# Shaping an antibody interface against SdhE

The target is the FAD assembly factor SdhE from Pseudomonadota: MTALIAEEDISRIRWHCRRGMLELDMVLARFLEEHIDRLATPQWQEFERLVALEDQVLWQRITATAVTDSTVERLLRGCIVS

The starting antibody Fv, with each chain numbered sequentially, is: VH: QVQLQESGPGLVKPSETLSLTCTVSGFSVSNYLAHWVRQAPGKGLEWLGVIFVDGETDYNTPFTSRLTISVDTSKNQFSLKLSSVTAADTAVYYCARDEGRIPAHWGQGTLVTVSS VL: EIVLTQSPDFQSVTPKEKVTITCRASQSVDDDLHWYQQKPDQSPKLLIKHASTLLSGIPSRFSGSGSGTDFTLTINSLEAEDAATYYCQQDYDPPVTFGQGTKLEIK

Predicted structure:
Amino acid sequence: MTALIAEEDISRIRWHCRRGMLELDMVLARFLEEHIDRLATPQWQEFERLVALEDQVLWQRITATAVTDSTVERLLRGCIVS
Amino acid sequence: QVQLQESGPGLVKPSETLSLTCTVSGFSVSNYLAHWVRQAPGKGLEWLGVIFVDGETDYNTPFTSRLTISVDTSKNQFSLKLSSVTAADTAVYYCARDEGRIPAHWGQGTLVTVSS
Amino acid sequence: EIVLTQSPDFQSVTPKEKVTITCRASQSVDDDLHWYQQKPDQSPKLLIKHASTLLSGIPSRFSGSGSGTDFTLTINSLEAEDAATYYCQQDYDPPVTFGQGTKLEIK
């Protein structure tokens, strides 16, 4: 089954998920493992915007308890291992 | 203080394997990764690759069949091997500590000459 | 592969003058564009990360600007010690690539 985004875009996304903060890198790797074949282009665009954030800002967003309307943020929060 | 120092033979014969070690101090290789970059005499900078905490590597395309980047946590060292070298591989080789995909703290570099 | 093209290749500059170096990317790199200084027989030194963030210990006469494809490094009162080759570098998309370099010399 072909992914909903191009192979070169998938490669770039994986590269952006390797940031050097171990806990964040693990969450992003798990997100990609679970969702790379299942999300549509608007959700991948939102994911790219989220991973463009600085590590601490992104970590704060995905560890927050506040309700979010973002499907991508909810999926990322589900990738945190407690 | 963060320091990196490259070492290895200065002269390598064509077709042999270039082998370098990057010895670090001021940080643990288990918490940071290194980029390898080279610079041919009088030329610009060429990224070779990086190794991540989980042991995965990402190599620049021309080197994927010849390059091995590794880490030895017990010796607090990064290593590079480049096989089947030619004169085109003559360069100063640098290791640099990664910070967010950026080669941020560089060693002094070591010149490797490939010559018969 | 993202190609970074710097301008100019070489510039001879009088001390105290403002120097501007540009870097153009072949496709958008957002703000994943960084600047290095390399003096003769030395390793590169990171000056600016993410287009505009000055690293600790770098003189405030250095600044960076831009996003997407067009980036600028500015030296706002050149000092003799600033004679060096300057490189831009992107990590937006692998492989990591560098510009061809801009050599600054003092008149």

All structures and outcomes here are computational predictions of the interface, not measurements.

## The heavy and light CDR3 loops

Against the starting design, heavy G100Y likely ties on binding. The CDR-H3 glycine only grazes target R19, and the model cannot place the tyrosine mutant with confidence. A ring offers far more surface than glycine, but without a reliable structure the contacts cannot explain the tie. The starting sequence remains the working design, the best so far and the base for the next mutant.

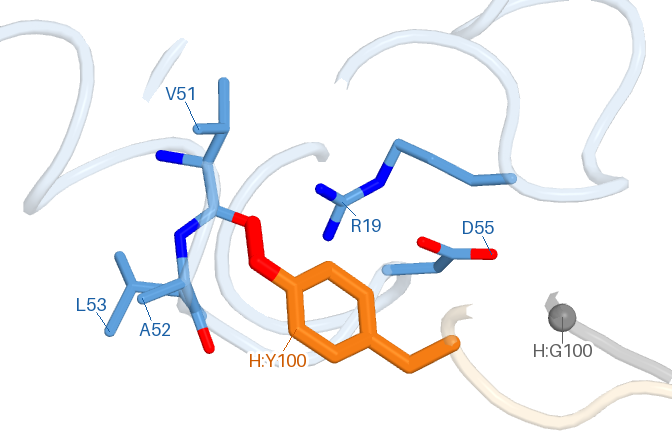
Heavy G100Y, with the old residue in gray, the new side chain in orange, and target R19, V51, A52, L53 and D55 in blue. The close-ups each come from a single predicted structure, whose polar contacts are dashed; the text goes by what most predictions agree on, which may be fewer bonds.

With light Y92W in place, the target is predicted to be engaged about as well as by the working design. In CDR-L3, either ring rests against target R12 and H16, and either residue hydrogen bonds to H16 through its own backbone. The larger ring seems to add little to what tyrosine supplies, so tyrosine stays.

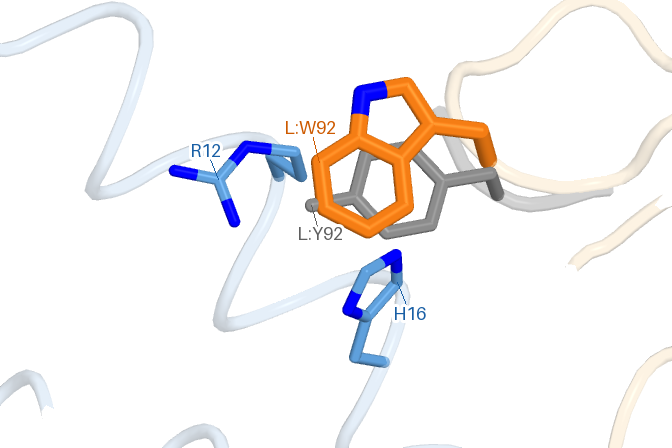
Light Y92W beside target R12 and H16.

Heavy R101S gives a worse predicted binder. The CDR-H3 arginine lies against target W15 and H16 and hydrogen bonds to the backbone of H16, although it also sits near the positive charge of target R19. The serine mutant has no dependable pose, but so short a side chain probably cannot supply both the packing and the bond. Arginine is kept.

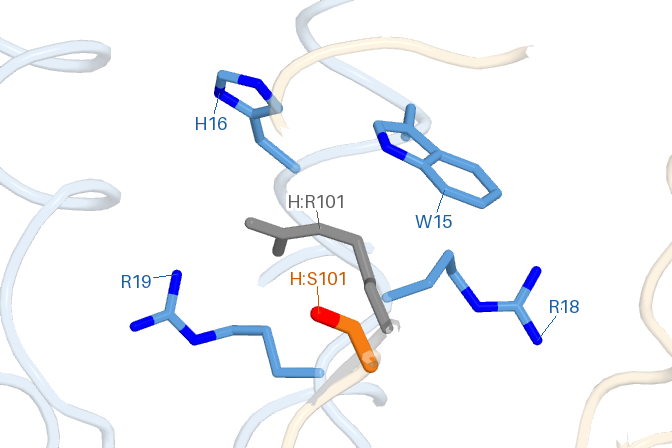
Heavy R101S, laid onto the earlier design's pose, with target W15, H16, R18 and R19.

## Heavy chain charges near target W15

Heavy D58E likely binds on a par with the working design. The aspartate in CDR-H2 just brushes target W15, and glutamate, one methylene longer with the same charge, makes only glancing contact with target S11 and W15. The position appears too peripheral for the extra reach to matter, and the mutation is set aside.

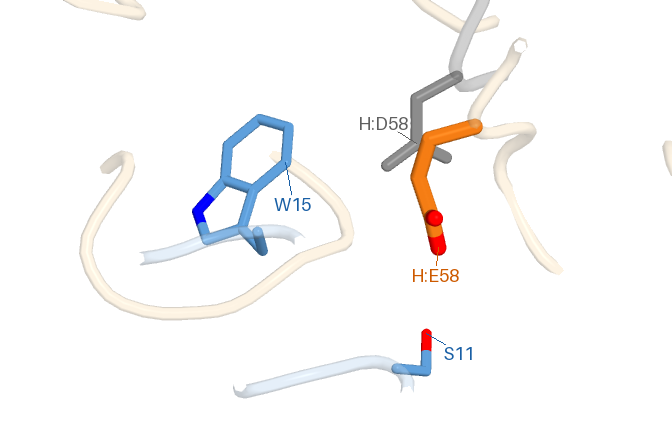
Heavy D58E near target S11 and W15.

With heavy R101E, modelled binding is weaker than in the working design. On charge alone, an acid might look attractive beside target R19. Glutamate, however, is shorter than arginine and its side chain cannot donate a hydrogen bond to the backbone of target H16. The mutant's pose is uncertain, but the result suggests that arginine's contacts outweigh any repulsion. The working design stands.

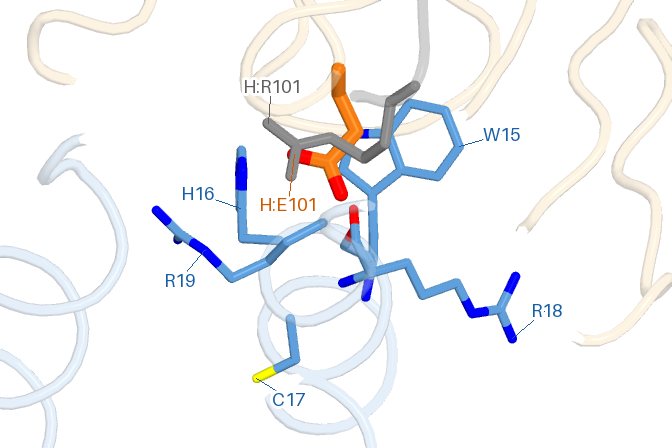
Heavy R101E with target W15, H16, C17, R18 and R19.

## The light chain facing target W15 and H16

Light D32Y makes a far better predicted binder. The CDR-L1 aspartate hardly reaches target H16, whereas tyrosine packs against both H16 and A52, helical residues far apart in the target's sequence. Elsewhere, light K49 in the framework gains a salt bridge to target E54, and heavy V53 gains contact with target D25.

A broad ring plausibly covers surface that the small acid leaves open, and the distant gains suggest that the whole Fv settles a little differently. This mutant becomes the working design.

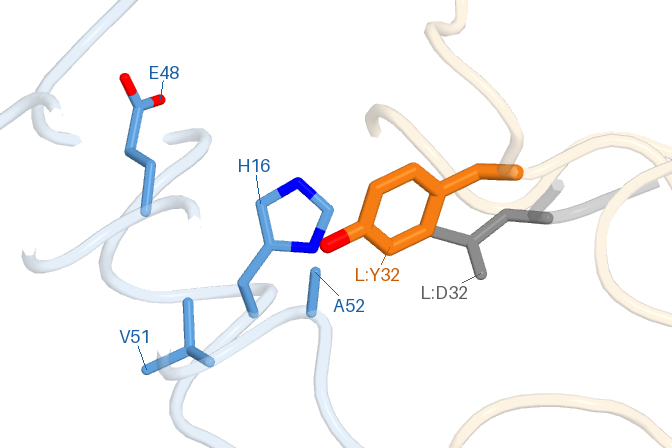
Light D32Y with target H16, E48, V51 and A52.

Against this new working design, light V96H likely loses heavily on binding. The CDR-L3 valine puts a compact, nonpolar side chain against target W15. Histidine is larger and more polar, and may fit poorly beside the indole ring, though the mutant yields no trustworthy structure to confirm that. Valine stays.

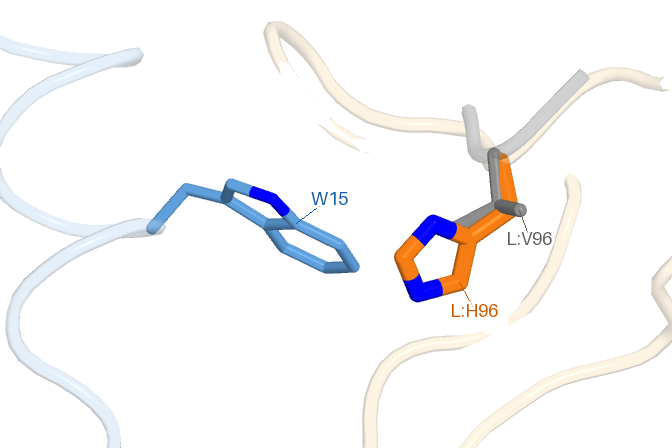
Light V96H beside target W15.

## Around the target's W15 to G20 segment

With heavy L33I in place, the target is expected to be held about as well as before. The CDR-H1 leucine contacts target G20, and isoleucine reaches target R19 too. Meanwhile, heavy R101 loses its packing and hydrogen bond with target H16, and heavy V53 leaves target D25. The local gain may be offset by these losses, a reason to look beyond the mutated residue. Leucine is retained.

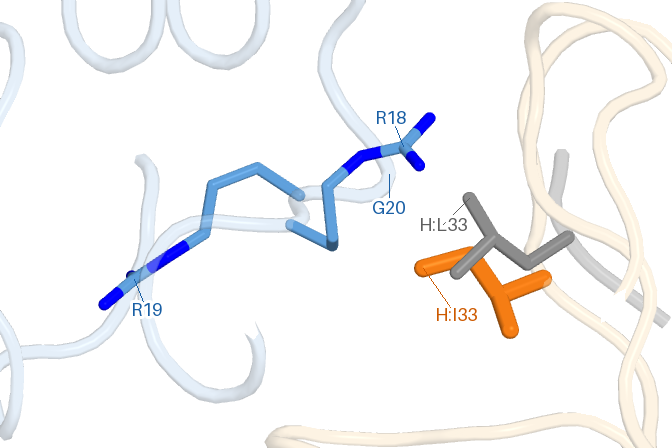
Heavy L33I with target R18, R19 and G20.

Heavy R101W produces a far worse binder in the prediction. Arginine's contacts with target W15 and H16 have no clear counterpart, because the mutant cannot be positioned reliably. Tryptophan has ample surface but lacks a flexible stem and a charged tip, so size alone seems not to be what this site needs. The mutation is dropped.

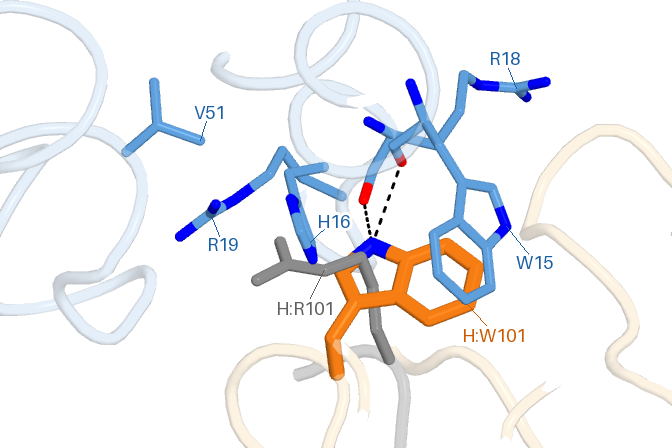
Heavy R101W among target W15, H16, R18, R19 and V51.

Compared with the working design, light D91V likely loses on binding. This CDR-L3 residue hydrogen bonds to target W15 through its backbone, and valine preserves that bond. What changes is heavy R101, whose hydrogen bond moves from the backbone of target H16 to that of W15 as it draws away from target R19. The aspartate's negative charge may help orient the arginine, and it stays in the design.

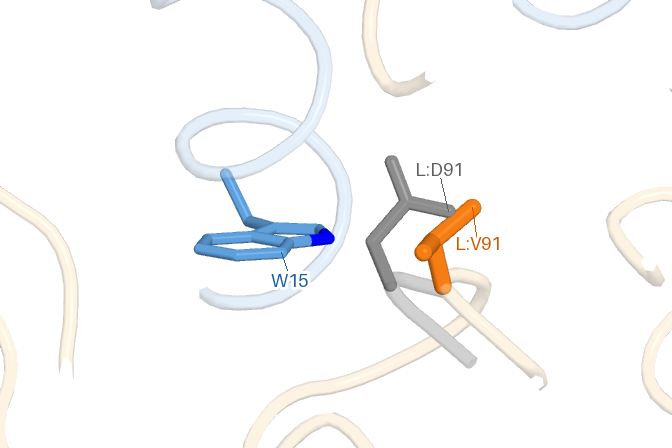
Light D91V next to target W15.

With heavy R101E, now made alongside light Y32, the target is predicted to be engaged far more weakly than by the working design. Again, no convincing pose shows what replaces arginine's contacts with target W15 and H16. The improved light chain apparently cannot compensate for this charge reversal, and arginine remains.

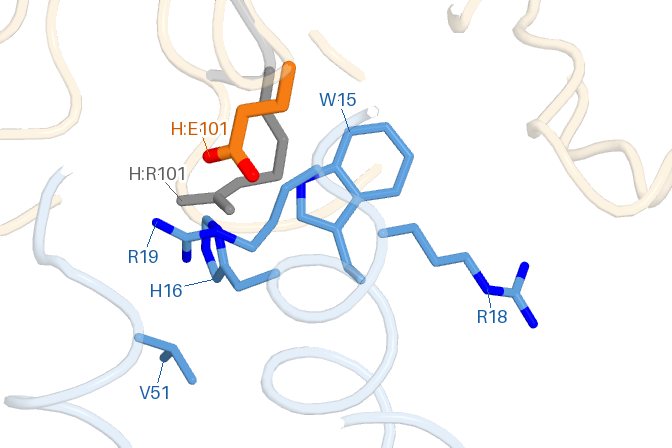
Heavy R101E with target W15, H16, R18, R19 and V51.

## The heavy chain along the target's R18 loop

Heavy F52I gives a much worse predicted binder. The CDR-H2 phenylalanine packs against both target W15 and R18, while isoleucine keeps only R18. Target R18 also trades its salt bridge with heavy D54 for one with heavy D58. A flat aromatic ring suits both an indole and arginine's positively charged, planar tip, and a branched aliphatic group probably cannot span the two. Phenylalanine is kept.

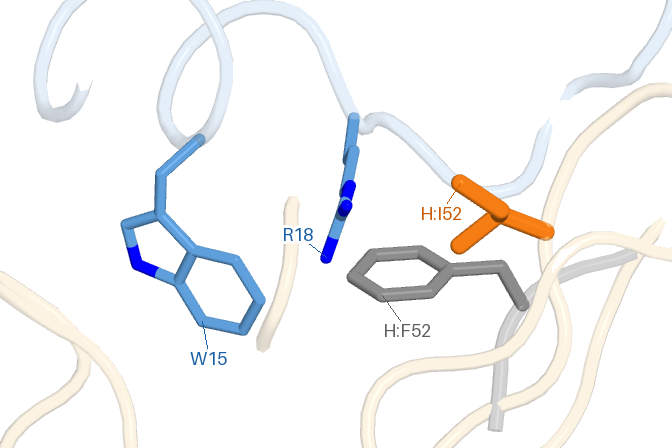
Heavy F52I with target W15 and R18.

Against the working design, heavy V53I likely wins on binding. At this point the CDR-H2 valine touches target G20 and D25, whereas isoleucine touches G20 and L22. One extra carbon thus exchanges a charged neighbor for a hydrophobic one, plausibly a better match for a nonpolar side chain. Heavy V53I joins light D32Y in the working design.

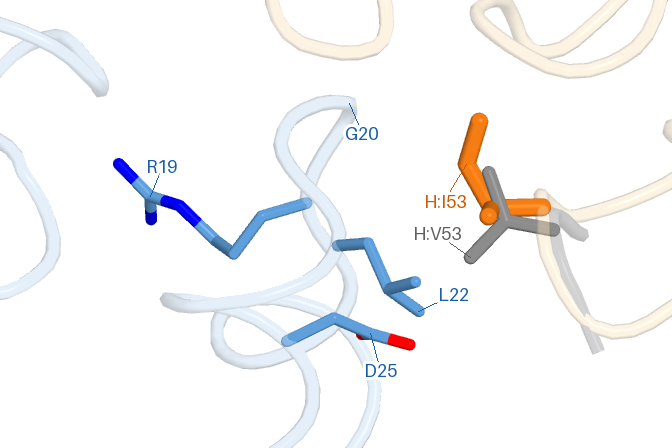
Heavy V53I beside target R19, G20, L22 and D25.

With heavy R101L in place, computed binding falls far below that of the working design. Leucine still packs against target W15 and H16, and light D93 gains contact with target R12. Missing are arginine's hydrogen bonds, which in this working design reach the backbones of both target H16 and R18. Because the packing survives, this mutant points most directly to the value of arginine's polar, charged tip, an inference that also fits serine, glutamate and tryptophan. Arginine stays.

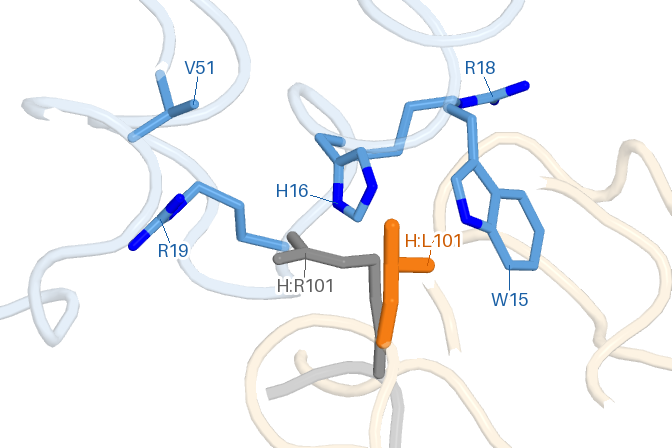
Heavy R101L among target W15, H16, R18, R19 and V51.

Heavy L33W is expected to be a far worse binder. Leucine now only skims target R19 and G20, while tryptophan presses against R18, R19 and G20. Heavy R101 also gains packing with target R18, and light D93 with target R12. However, heavy I53 loses target G20 and L22, and heavy V50 loses target W15. The bulky ring may wedge part of CDR-H2 away from the target, so its new contacts come at too high a price. Leucine remains.

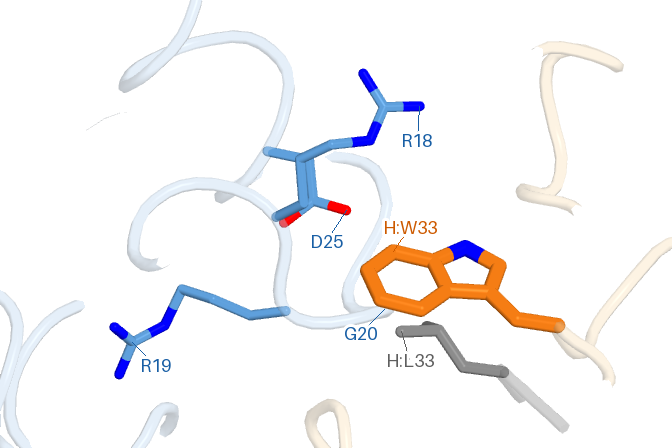
Heavy L33W with target R18, R19, G20 and D25.

## Light CDR3 beside target W15

Light P94L likely beats the working design on binding. Proline and leucine both lie against target W15. Around them, heavy I53 adds contact with target D25 and light D93 with target R12, while heavy V50 and light V96 lose their packing against W15. Leucine may cover the indole better, or removing proline may let the loop relax, but this mixed exchange of contacts does not settle the cause. The mutation is carried forward.

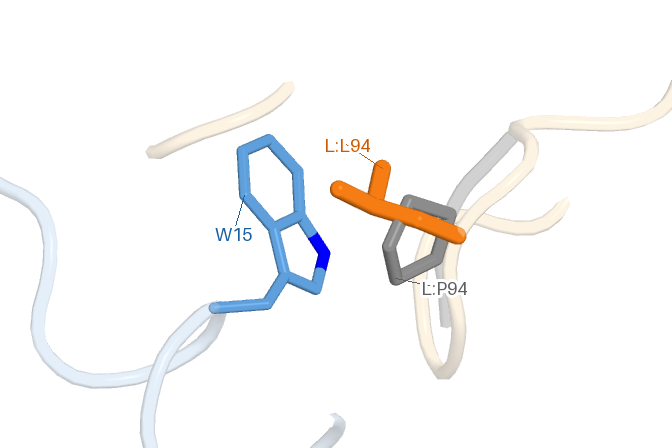
Light P94L beside target W15.

## What SdhE wants from a binder

The best design overall combines light D32Y/P94L with heavy V53I. Its interface is modelled with confidence, and it is predicted to bind far better than the start.

Its sequence is: VH: QVQLQESGPGLVKPSETLSLTCTVSGFSVSNYLAHWVRQAPGKGLEWLGVIFIDGETDYNTPFTSRLTISVDTSKNQFSLKLSSVTAADTAVYYCARDEGRIPAHWGQGTLVTVSS VL: EIVLTQSPDFQSVTPKEKVTITCRASQSVDDYLHWYQQKPDQSPKLLIKHASTLLSGIPSRFSGSGSGTDFTLTINSLEAEDAATYYCQQDYDLPVTFGQGTKLEIK

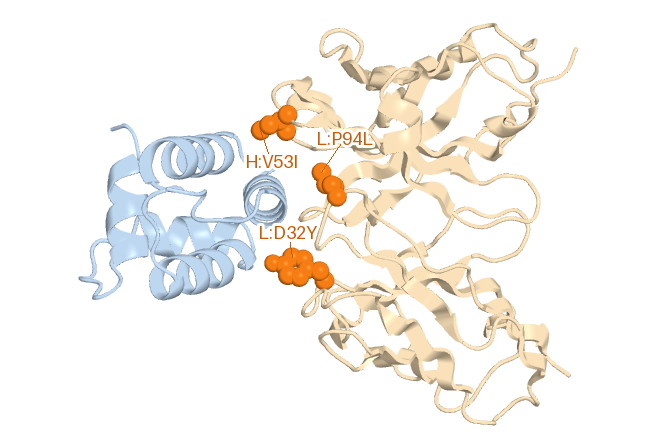
The whole final complex, with the target in pale blue, the binder in pale orange, and the side chains that differ from the start as orange spheres.

The predictions favor a binder built around target W15, H16 and R18. Heavy 101 calls for arginine, which combines packing with hydrogen bonds to the target's backbone. Heavy 52 favors an aromatic ring spanning W15 and R18, with the acids heavy D54 and E56 forming salt bridges to R18.

On the light chain, the predictions favor tyrosine at 32 against target H16, leucine at 94 against target W15, and aspartate at 91, while either tyrosine or tryptophan serves at 92. Light K49 adds a salt bridge to target E54, and isoleucine at heavy 53 provides nonpolar contact with target L22.

The changes to avoid are replacing heavy R101, even to relieve its closeness to target R19, swapping the ring at heavy 52 or the acid at light 91 for a branched aliphatic group, and placing tryptophan at heavy 33 or histidine at light 96. The larger side chains tried at heavy 58 and 100 bring no predicted gain. Added size seems to help where it reaches suitable target surface and leaves the central contacts in place.